# Substitutions in a nanobody modelled against CheW

The target is the bacterial chemotaxis protein CheW: MTDSRLISFHVGDCDFAVPLSEIREIVAAVSVTPVPDGRLPLEGLMVYRGGQALPVFSLLGALGRDSESGGSLIVVSELGPAFVGFRVEGIGGVVDGVQGDRLDEYHGELKGRAGAIEGTFESGDRSMIVLSLSAVFQEVVR

The starting nanobody, numbered sequentially along its chain, is: QVQLVESGGGLVQAGGSLRLSCAASGSTVSDYLSGWYRQAPGKQRELVAAIFSSGFIDYADSVKGRFTLSRDNAKNTVYLQMNSLKPEDTAVYYCNVFVGGDYWGQGTQVTVSS

Predicted starting complex, target first:
């Protein structure tokens, strides 16, 4: 079975879906400490497994919305040699069977980094925005 | 590095109950995504229930209200309580843990006779 699983998340008024293969884990946001001279979308640093410093980013900020979204959860991704966190407000669930080439085109307000948005699909009454976290992070570190 | 041992499968009459267990080693179940998938003959593997490190639990619509996923962090074990079993619940049930990649148990057969 080809792994096509996504994890959906609530962030502000948006619902995102991220490939499971891009997620290392989801942890509680504890003691995210702002860095001196830090700039959005970087929110701060958190202590992560083994005492590592985990940079935590605003997901909406990384997508071009100047927003300080809250949330108690961090989606951790292993991106190259580094772990990176993205703050989210809640977990929607596991979504299976969605193929990237069968997504609708995104037409919403998150236009600053449209390359990271792969498309949308409908789930119940909600439209899910499919993201690549690796693409989101690549835009952040430019 | 992560090893999973499933137990608790078997044969049961419709309307009956079973409790599946998945004991993990090499990582902790509280720090990752874990749960159960099932595969009936000739069908694709499908999610049954998953518990996230936050404690949030996602259930497949077909099992909501009948199955309960729980986690015992002291025993590093995830449980699936299956009540009101139906013949269509017949499948091999696989424990799954995701930490940067998938880890799967060997599977345990659940057979529900009508």
């Amino acid at each position: 079975m080809t792994d096509s699983r996504l994890i959906s998340f609530h962030v502000g008024d948006c619902d995102f879906a991220v490939p499971l293969s891009e997620i290392r884990e989801i942890v509680a946001a504890v003691s995210v400490t702002p860095v001196p001279d830090g700039r959005l979308p970087l929110e701060g640093l958190m202590v992560y497994r083994g005492g590592q410093a985990l940079p935590v980013f605003s997901l909406l900020g990384a997508l071009g919305r100047d927003s300080e979204s809250g949330g108690s959860l961090i989606v951790v991704s292993e991106l190259g040699p580094a772990f990176v966190g993205f703050r989210v407000e809640g977990i929607g669930g596991v979504v299976d069977g969605v193929q990237g080439d069968r997504l609708d085109e995104y037409h919403g307000e998150l236009k600053g980094r449209a390359g990271a948005i792969e498309g949308t699909f409908e789930s119940g009454d909600r439209s899910m925005i499919v993201l690549s976290l690796s693409a989101v992070f690549q835009e952040v570190v430019r | 590095q992560v090893q999973l041992v499933e137990s608790g499968g078997g044969l049961v009459q419709a309307g009956g109950s079973l409790r599946l267990s998945c004991a993990a080693s090499g990582s902790t179940v509280s720090d990752y995504l874990s749960g159960w998938y099932r595969q009936a003959p000739g069908k694709q593997r499908e999610l049954v229930a998953a518990i996230f490190s936050s404690g949030f639990i996602d259930y497949a619509d077909s099992v909501k209200g009948r199955f309960t996923l729980s986690r015992d962090n002291a025993k590093n074990t995830v449980y699936l309580q299956m009540n009101s079993l139906k013949p269509e619940d017949t499948a091999v049930y696989y424990c799954n843990v995701f930490v940067g990649g998938d880890y799967w148990g060997q599977g345990t057969q659940v057979t529900v006779s009508s």

All structures and binding outcomes below come from prediction, and none has been measured.

Design 1. Asn96 to Thr, in the binder's CDR3, is predicted to be strongly affinity-reducing. Asn96 only grazes the target's Arg5, yet with threonine the nanobody can no longer be placed reliably on CheW. So light a contact does not explain the loss, although a β-branched side chain may fit poorly at the base of the loop. The starting sequence remains the working design.

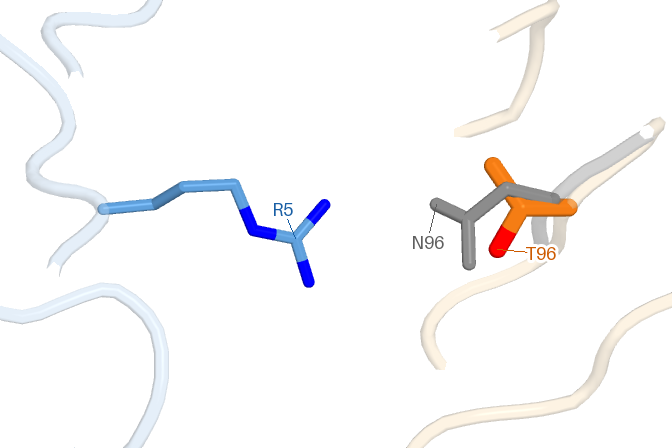
Asn96 to Thr, laid onto the earlier pose beside target Arg5, with the old side chain gray, the new one orange and the target blue. The close-ups each come from a single predicted structure, whose polar contacts are dashed; some don't hold up in repeat predictions, and the text doesn't count them.

Design 2. With Asp58 to Gln in CDR2 and Phe98 to Pro in CDR3, predicted binding falls. Like aspartate, Gln58 lies against the target's Gly93 and hydrogen-bonds to the backbone of Val94, and it adds packing against Val94. Pro98 still meets the target's Leu20, as the binder's Leu33 now does too. With the contacts preserved, neither the cause nor the responsible substitution is clear, and both are dropped.

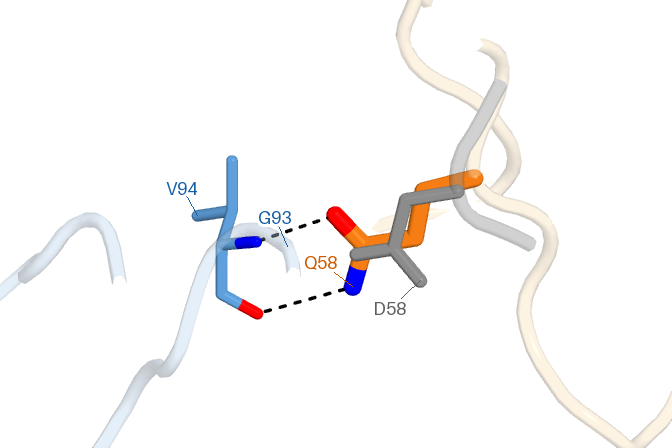
Asp58 to Gln, with target Gly93 and Val94.

Design 3. The binder with Leu33 to Pro in CDR1 and Phe52 to Leu in CDR2 is predicted to underperform the working design by far. Leu33 only brushes the target's Ile7 and Leu20, whereas Phe52 rests on a hydrophobic patch of Ile7, Ile26, Ile91 and Val94. The variant has no dependable binding position. Proline could distort the backbone and leucine could underfill the patch, but this pairing cannot separate the effects.

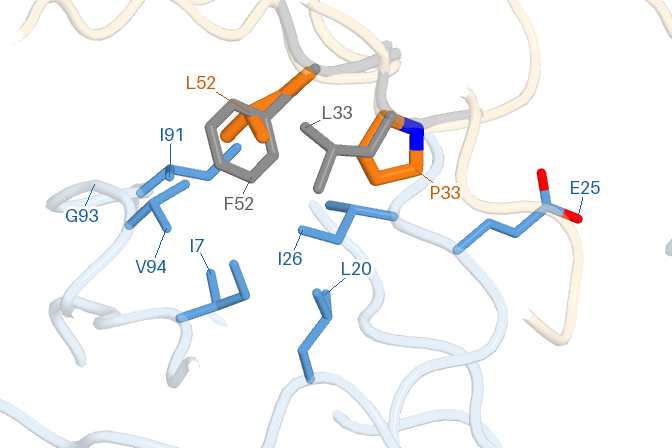
Phe52 to Leu and Leu33 to Pro, laid onto the earlier pose near target Ile7, Leu20, Ile26, Ile91 and Val94.

Design 4. Computed affinity following Gly100 to Glu, in CDR3, turns out much lower. The glycine sits at the edge of contact with the target's Arg24, so a carboxylate might seem a natural partner, but the model finds no convincing complex. The loop may depend on glycine's small size or backbone freedom.

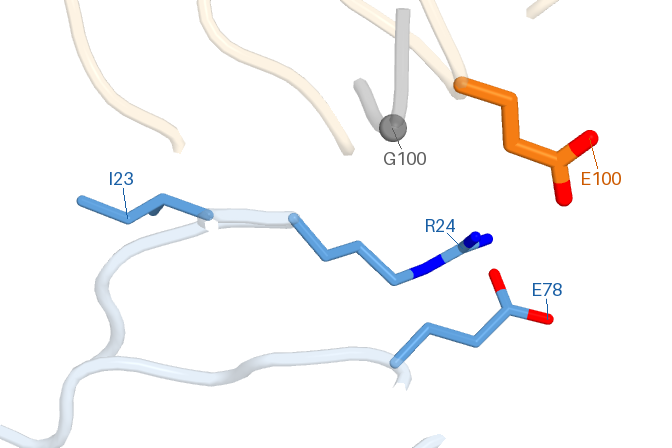
Gly100 to Glu, with target Ile23, Arg24 and Glu78.

Design 5. Phe56 to Arg in CDR2, together with Gly100 to Leu, is predicted to be sharply affinity-reducing. Phe56 covers the target's Ile91 and Gly92, a nonpolar stretch of strand that offers little to a charged group, and Gly100 lies close to Arg24. After the change, docking is uncertain. Losing either the ring or the glycine could account for this, and the working design keeps both.

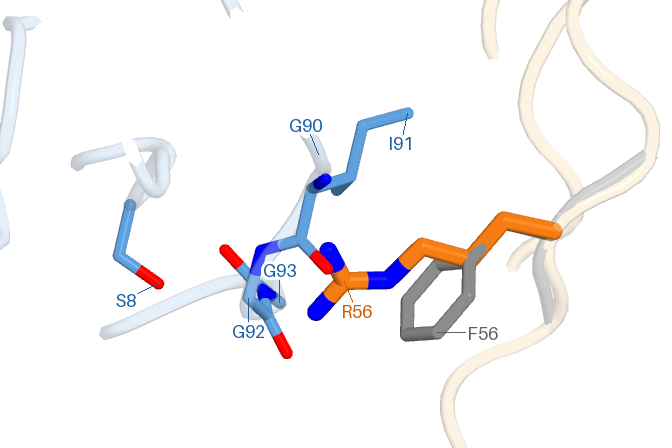
Phe56 to Arg, laid onto the earlier pose near target Ile91, Gly92 and Gly93.

Design 6. With Phe52 to Leu alone in place, predicted binding falls steeply. The contacts with the target's Ile7, Ile26, Ile91 and Val94 give way to an unreliable pose, showing that this substitution is damaging even without the proline of design 3. Hydrophobicity alone seems insufficient, and the patch probably needs the broad, flat face of a phenyl ring.

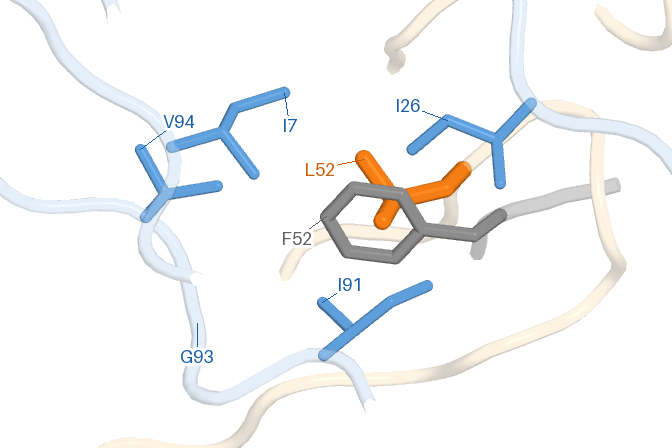
Phe52 to Leu, with target Ile7, Ile26, Ile91, Gly93 and Val94.

Design 7. The binder with Gly100 to Pro falls far short of the working design in predicted binding. The faint contact with the target's Arg24 disappears and the nanobody shifts. Its framework Tyr37 loses both hydrogen bonding and packing with Arg5, and Phe52 leaves Ile7. New contacts of binder Leu33, Tyr37 and Gln44 with target Ile26, Val94 and Val95, respectively, do not compensate. Every replacement tried at position 100 is consistent with a need for glycine's compactness or flexibility.

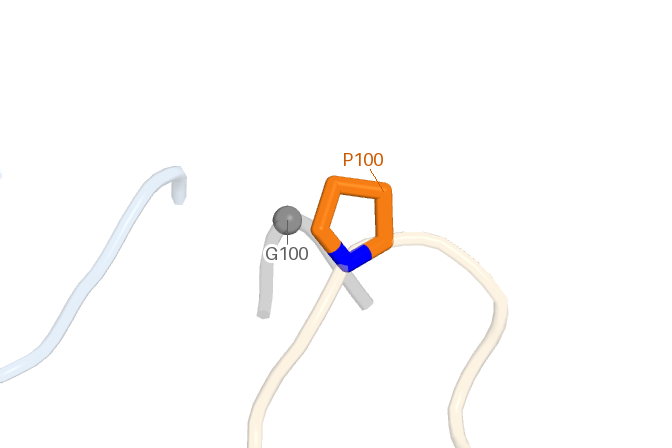
Gly100 to Pro, with the old binder laid onto the new pose and no target residue close enough to draw.

Design 8. Modelled affinity following Asp58 to Lys and Val99 to Asp turns out far lower. Asp58 hydrogen-bonds to the backbone of the target's Val94, while Val99, in CDR3, has no lasting contact. The variant cannot be docked with confidence. Lysine cannot accept a hydrogen bond as aspartate can, which may matter, but the new charge at position 99 could also contribute.

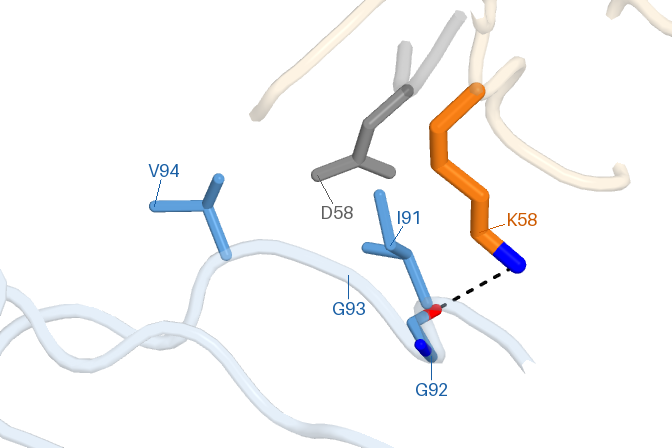
Asp58 to Lys, with target Ile91, Gly92, Gly93 and Val94.

Design 9. Tyr32 to Ile in CDR1, together with Phe98 to Tyr, is predicted to be affinity-enhancing. Tyr32 scarcely reaches the target's Glu25, whereas Ile32 nestles against Ile23, Arg24 and Ile26, and Tyr98 keeps a ring on Leu20. Elsewhere, the binder's Leu33 gains Val94, Phe52 loses Ile26, and Tyr37 trades packing against Arg5 for a hydrogen bond to the target's Asp96. The closer nonpolar fit at position 32 is a plausible cause, though neither substitution is tested alone. This becomes the working design.

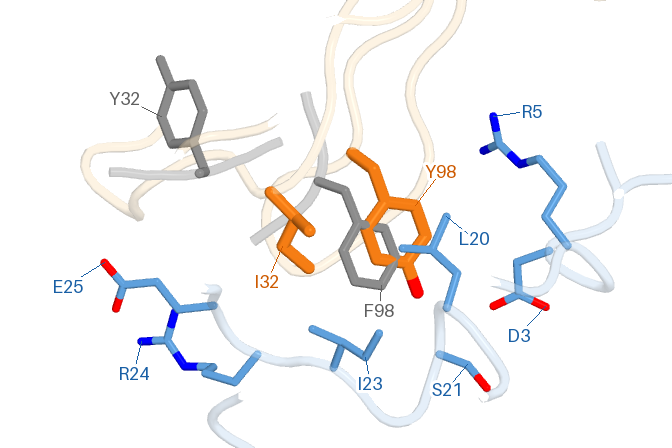
Phe98 to Tyr and Tyr32 to Ile, with target Leu20, Ile23, Arg24 and Glu25.

Design 10. With Phe52 to Tyr and Tyr98 to Thr in place, computed binding drops greatly. The original rings cover the target's Ile7, Ile91 and Val94 and its helical Leu20, respectively, and the variant yields no trustworthy pose. A hydroxyl may be unwelcome in the hydrophobic patch, or threonine may cover Leu20 poorly. Neither is carried forward.

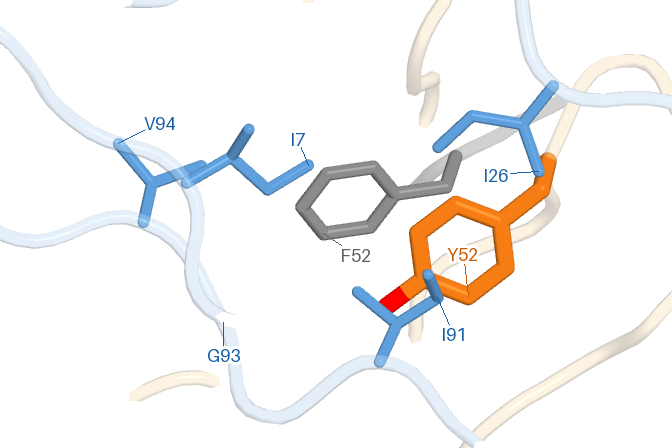
Phe52 to Tyr, with target Ile7, Ile26, Ile91, Gly93 and Val94.

Design 11. The binder with Asp58 to Ala is predicted to underperform the working design by a wide margin. Alanine keeps neither the packing against the target's Gly93 nor the hydrogen bond to the Val94 backbone. Because the substitution stands alone, it suggests that a polar side chain reaching this strand helps anchor CDR2.

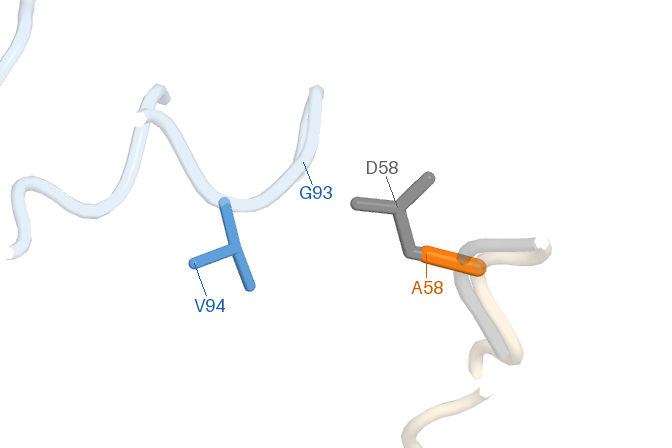
Asp58 to Ala, with target Gly93 and Val94.

Design 12. Predicted affinity following Val29 to Leu in CDR1 and Tyr98 to Asp turns out much lower. Val29 makes no consistent contact, Tyr98 leans on the target's Leu20, and the variant has no well-defined place on CheW. A carboxylate is a poor partner for leucine and might also be repelled by the target's Asp3, although an effect of Leu29 on loop shape cannot be excluded.

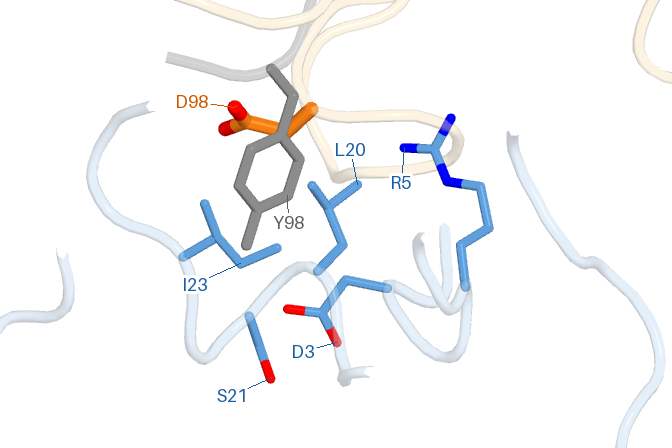
Tyr98 to Asp, laid onto the earlier pose near target Asp3, Arg5 and Leu20.

Design 13. Ala50 to Tyr, in CDR2, is predicted to be affinity-reducing. Alanine just skims the target's Val94, while tyrosine reaches Arg5 and forms a hydrogen bond. The binder's Phe52 regains Ile26, but Leu33 loses Val94. The bulky ring may disturb neighbouring packing at a cost the new bond does not repay, and Ala50 stays.

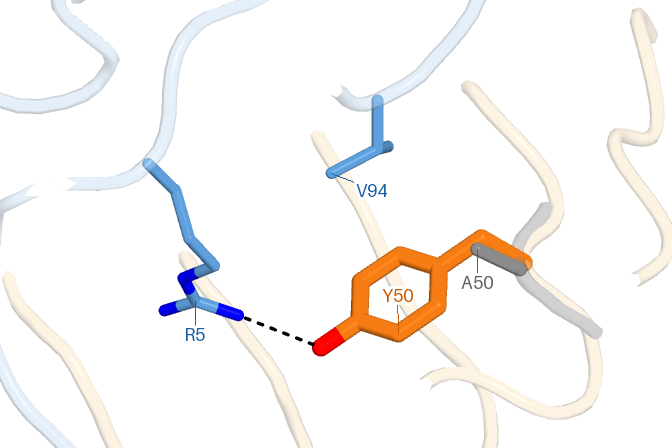
Ala50 to Tyr, with target Arg5 and Val94.

Design 14. With Ser30 to Asn in CDR1 and Ser54 to Thr in CDR2, predicted binding rises. Both serines are only marginally in contact with the target. The longer Asn30 hydrogen-bonds to the target's Arg49, and Thr54, with its extra methyl group, settles against Ile26 and Ile91. The binder's Leu33 also moves from Val94 to Leu20. Each substitution suits its surroundings and either may contribute, and both enter the working design.

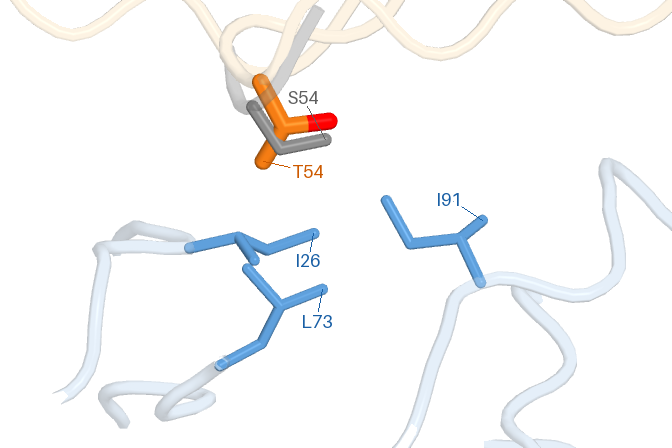
Ser54 to Thr, with target Ile26, Leu73 and Ile91.

Design 15. The binder with Leu33 to Ile and Thr54 to Ser is expected to bind less well than the working design. Ile33 keeps the target's Leu20 and adds Ile7, and Phe52 gains Gly93. Ser54, however, gives up threonine's packing for glancing contact with Leu73 and Ile91. The missing methyl group may outweigh the gains, though Ile33 could share responsibility.

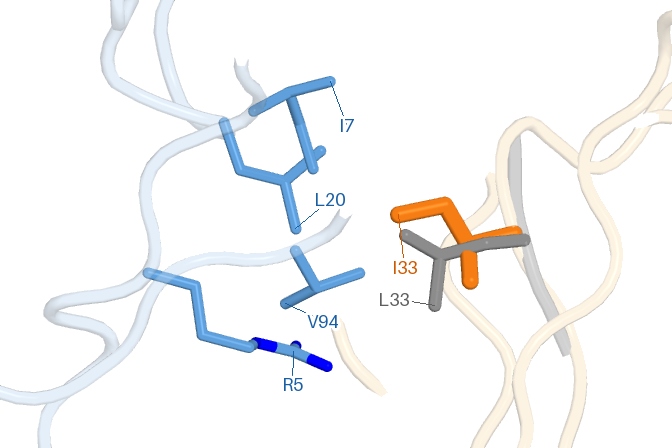
Leu33 to Ile, with target Arg5, Ile7, Leu20 and Val94.

Design 16. Modelled affinity following Thr54 to Ser and Asp58 to Ala turns out far lower. Ser54 retains the target's Ile26 but not Ile91, and Ala58 lets go of Gly93 and Val94. The loosening extends further: the binder's Asn30 loses its hydrogen bond to Arg49, Leu33 leaves Leu20, and Phe56 leaves Gly92. Trimming both CDR2 side chains appears to unsettle the wider interface.

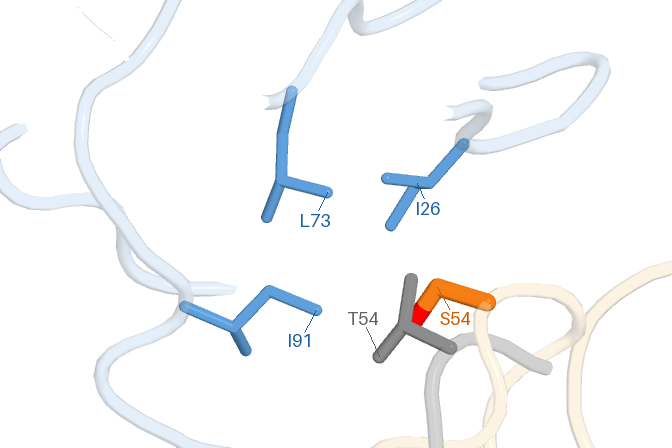
Thr54 to Ser, with target Ile26, Leu73 and Ile91.

Design 17. Asp58 to Ala alone, now in the working design from design 14, is predicted to be affinity-reducing. The hold on the target's Gly93 and Val94 is again lost. Binder Asn30 also parts from Arg49 and Thr54 from Ile91, while Leu33 swaps Leu20 for Val94. The decline is smaller than in design 16, which differs only by Ser54, suggesting that threonine helps, at least when Asp58 is absent.

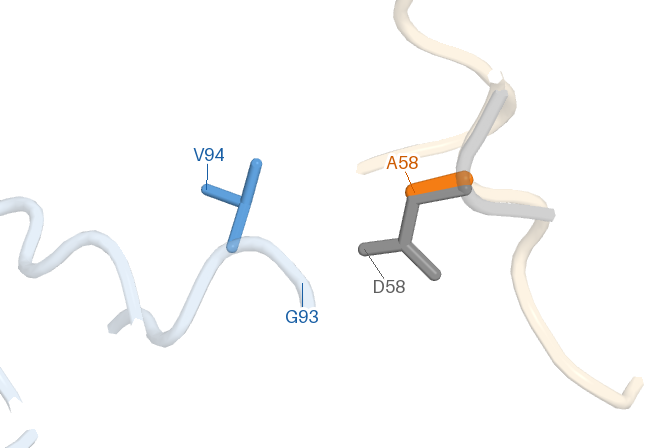
Asp58 to Ala, with target Gly93 and Val94.

Design 18. With Val99 to Arg in place, computed binding rises. Neither side chain is in sustained contact with CheW, and the only accompanying change is that the binder's Leu33 leaves the target's Leu20. The contacts therefore do not explain the gain, which might reflect loop conformation or longer-range electrostatics. Arg99 is kept.

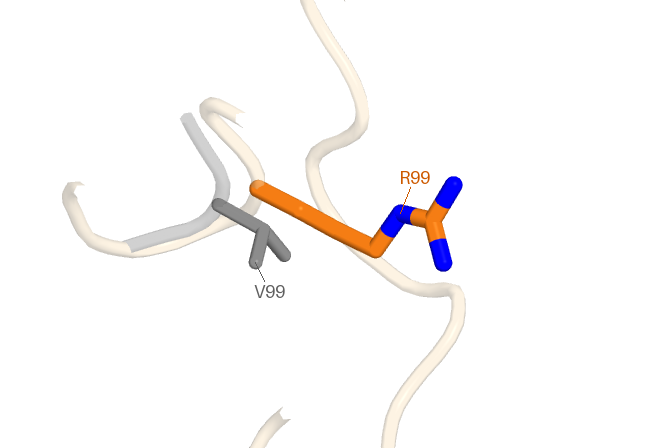
Val99 to Arg, with no target residue close enough to draw.

Design 18 is the best overall, with a confidently modelled interface and predicted binding far better than that of the start. It carries Ser30 to Asn, Tyr32 to Ile, Ser54 to Thr, Phe98 to Tyr and Val99 to Arg.

Its sequence is: QVQLVESGGGLVQAGGSLRLSCAASGSTVNDILSGWYRQAPGKQRELVAAIFSTGFIDYADSVKGRFTLSRDNAKNTVYLQMNSLKPEDTAVYYCNVYRGGDYWGQGTQVTVSS

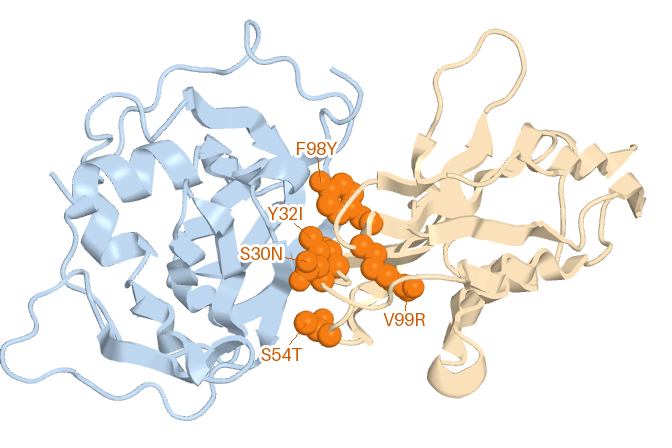
The final complex, with the target pale blue, the binder pale orange and the side chains that differ from the start as orange spheres.

The predictions favor a binder that covers CheW's nonpolar surface with closely fitting side chains. In CDR2, this means phenylalanine at position 52 against the target's Ile7, Ile91 and Val94, a small side chain with a methyl group at 54 against Ile26, Leu73 and Ile91, and a ring at 56 over Ile91 and Gly92. A branched aliphatic residue at 32 fits against the target's Leu20, Ile23 and Arg24, and an aromatic residue at 98 also covers Leu20, although the evidence for positions 32, 56 and 98 comes from paired substitutions.

Around this core, the models favor specific polar partners. Binder Asp58 hydrogen-bonds to the Val94 backbone and Asn30 to Arg49. The target's Arg5 forms hydrogen bonds with binder Tyr37 and Asn96 and a salt bridge with Asp102, despite the like charge of target Asp3 nearby. Tyr37 also bonds to the target's Asp96. Arginine is preferred to valine at binder position 99 without any evident contact.

The predictions argue against leucine at 52, alanine at 58, a bulky ring at 50, threonine at 96 and replacement of Gly100. The last two show that a residue with almost no target contact can still be important to the modelled complex.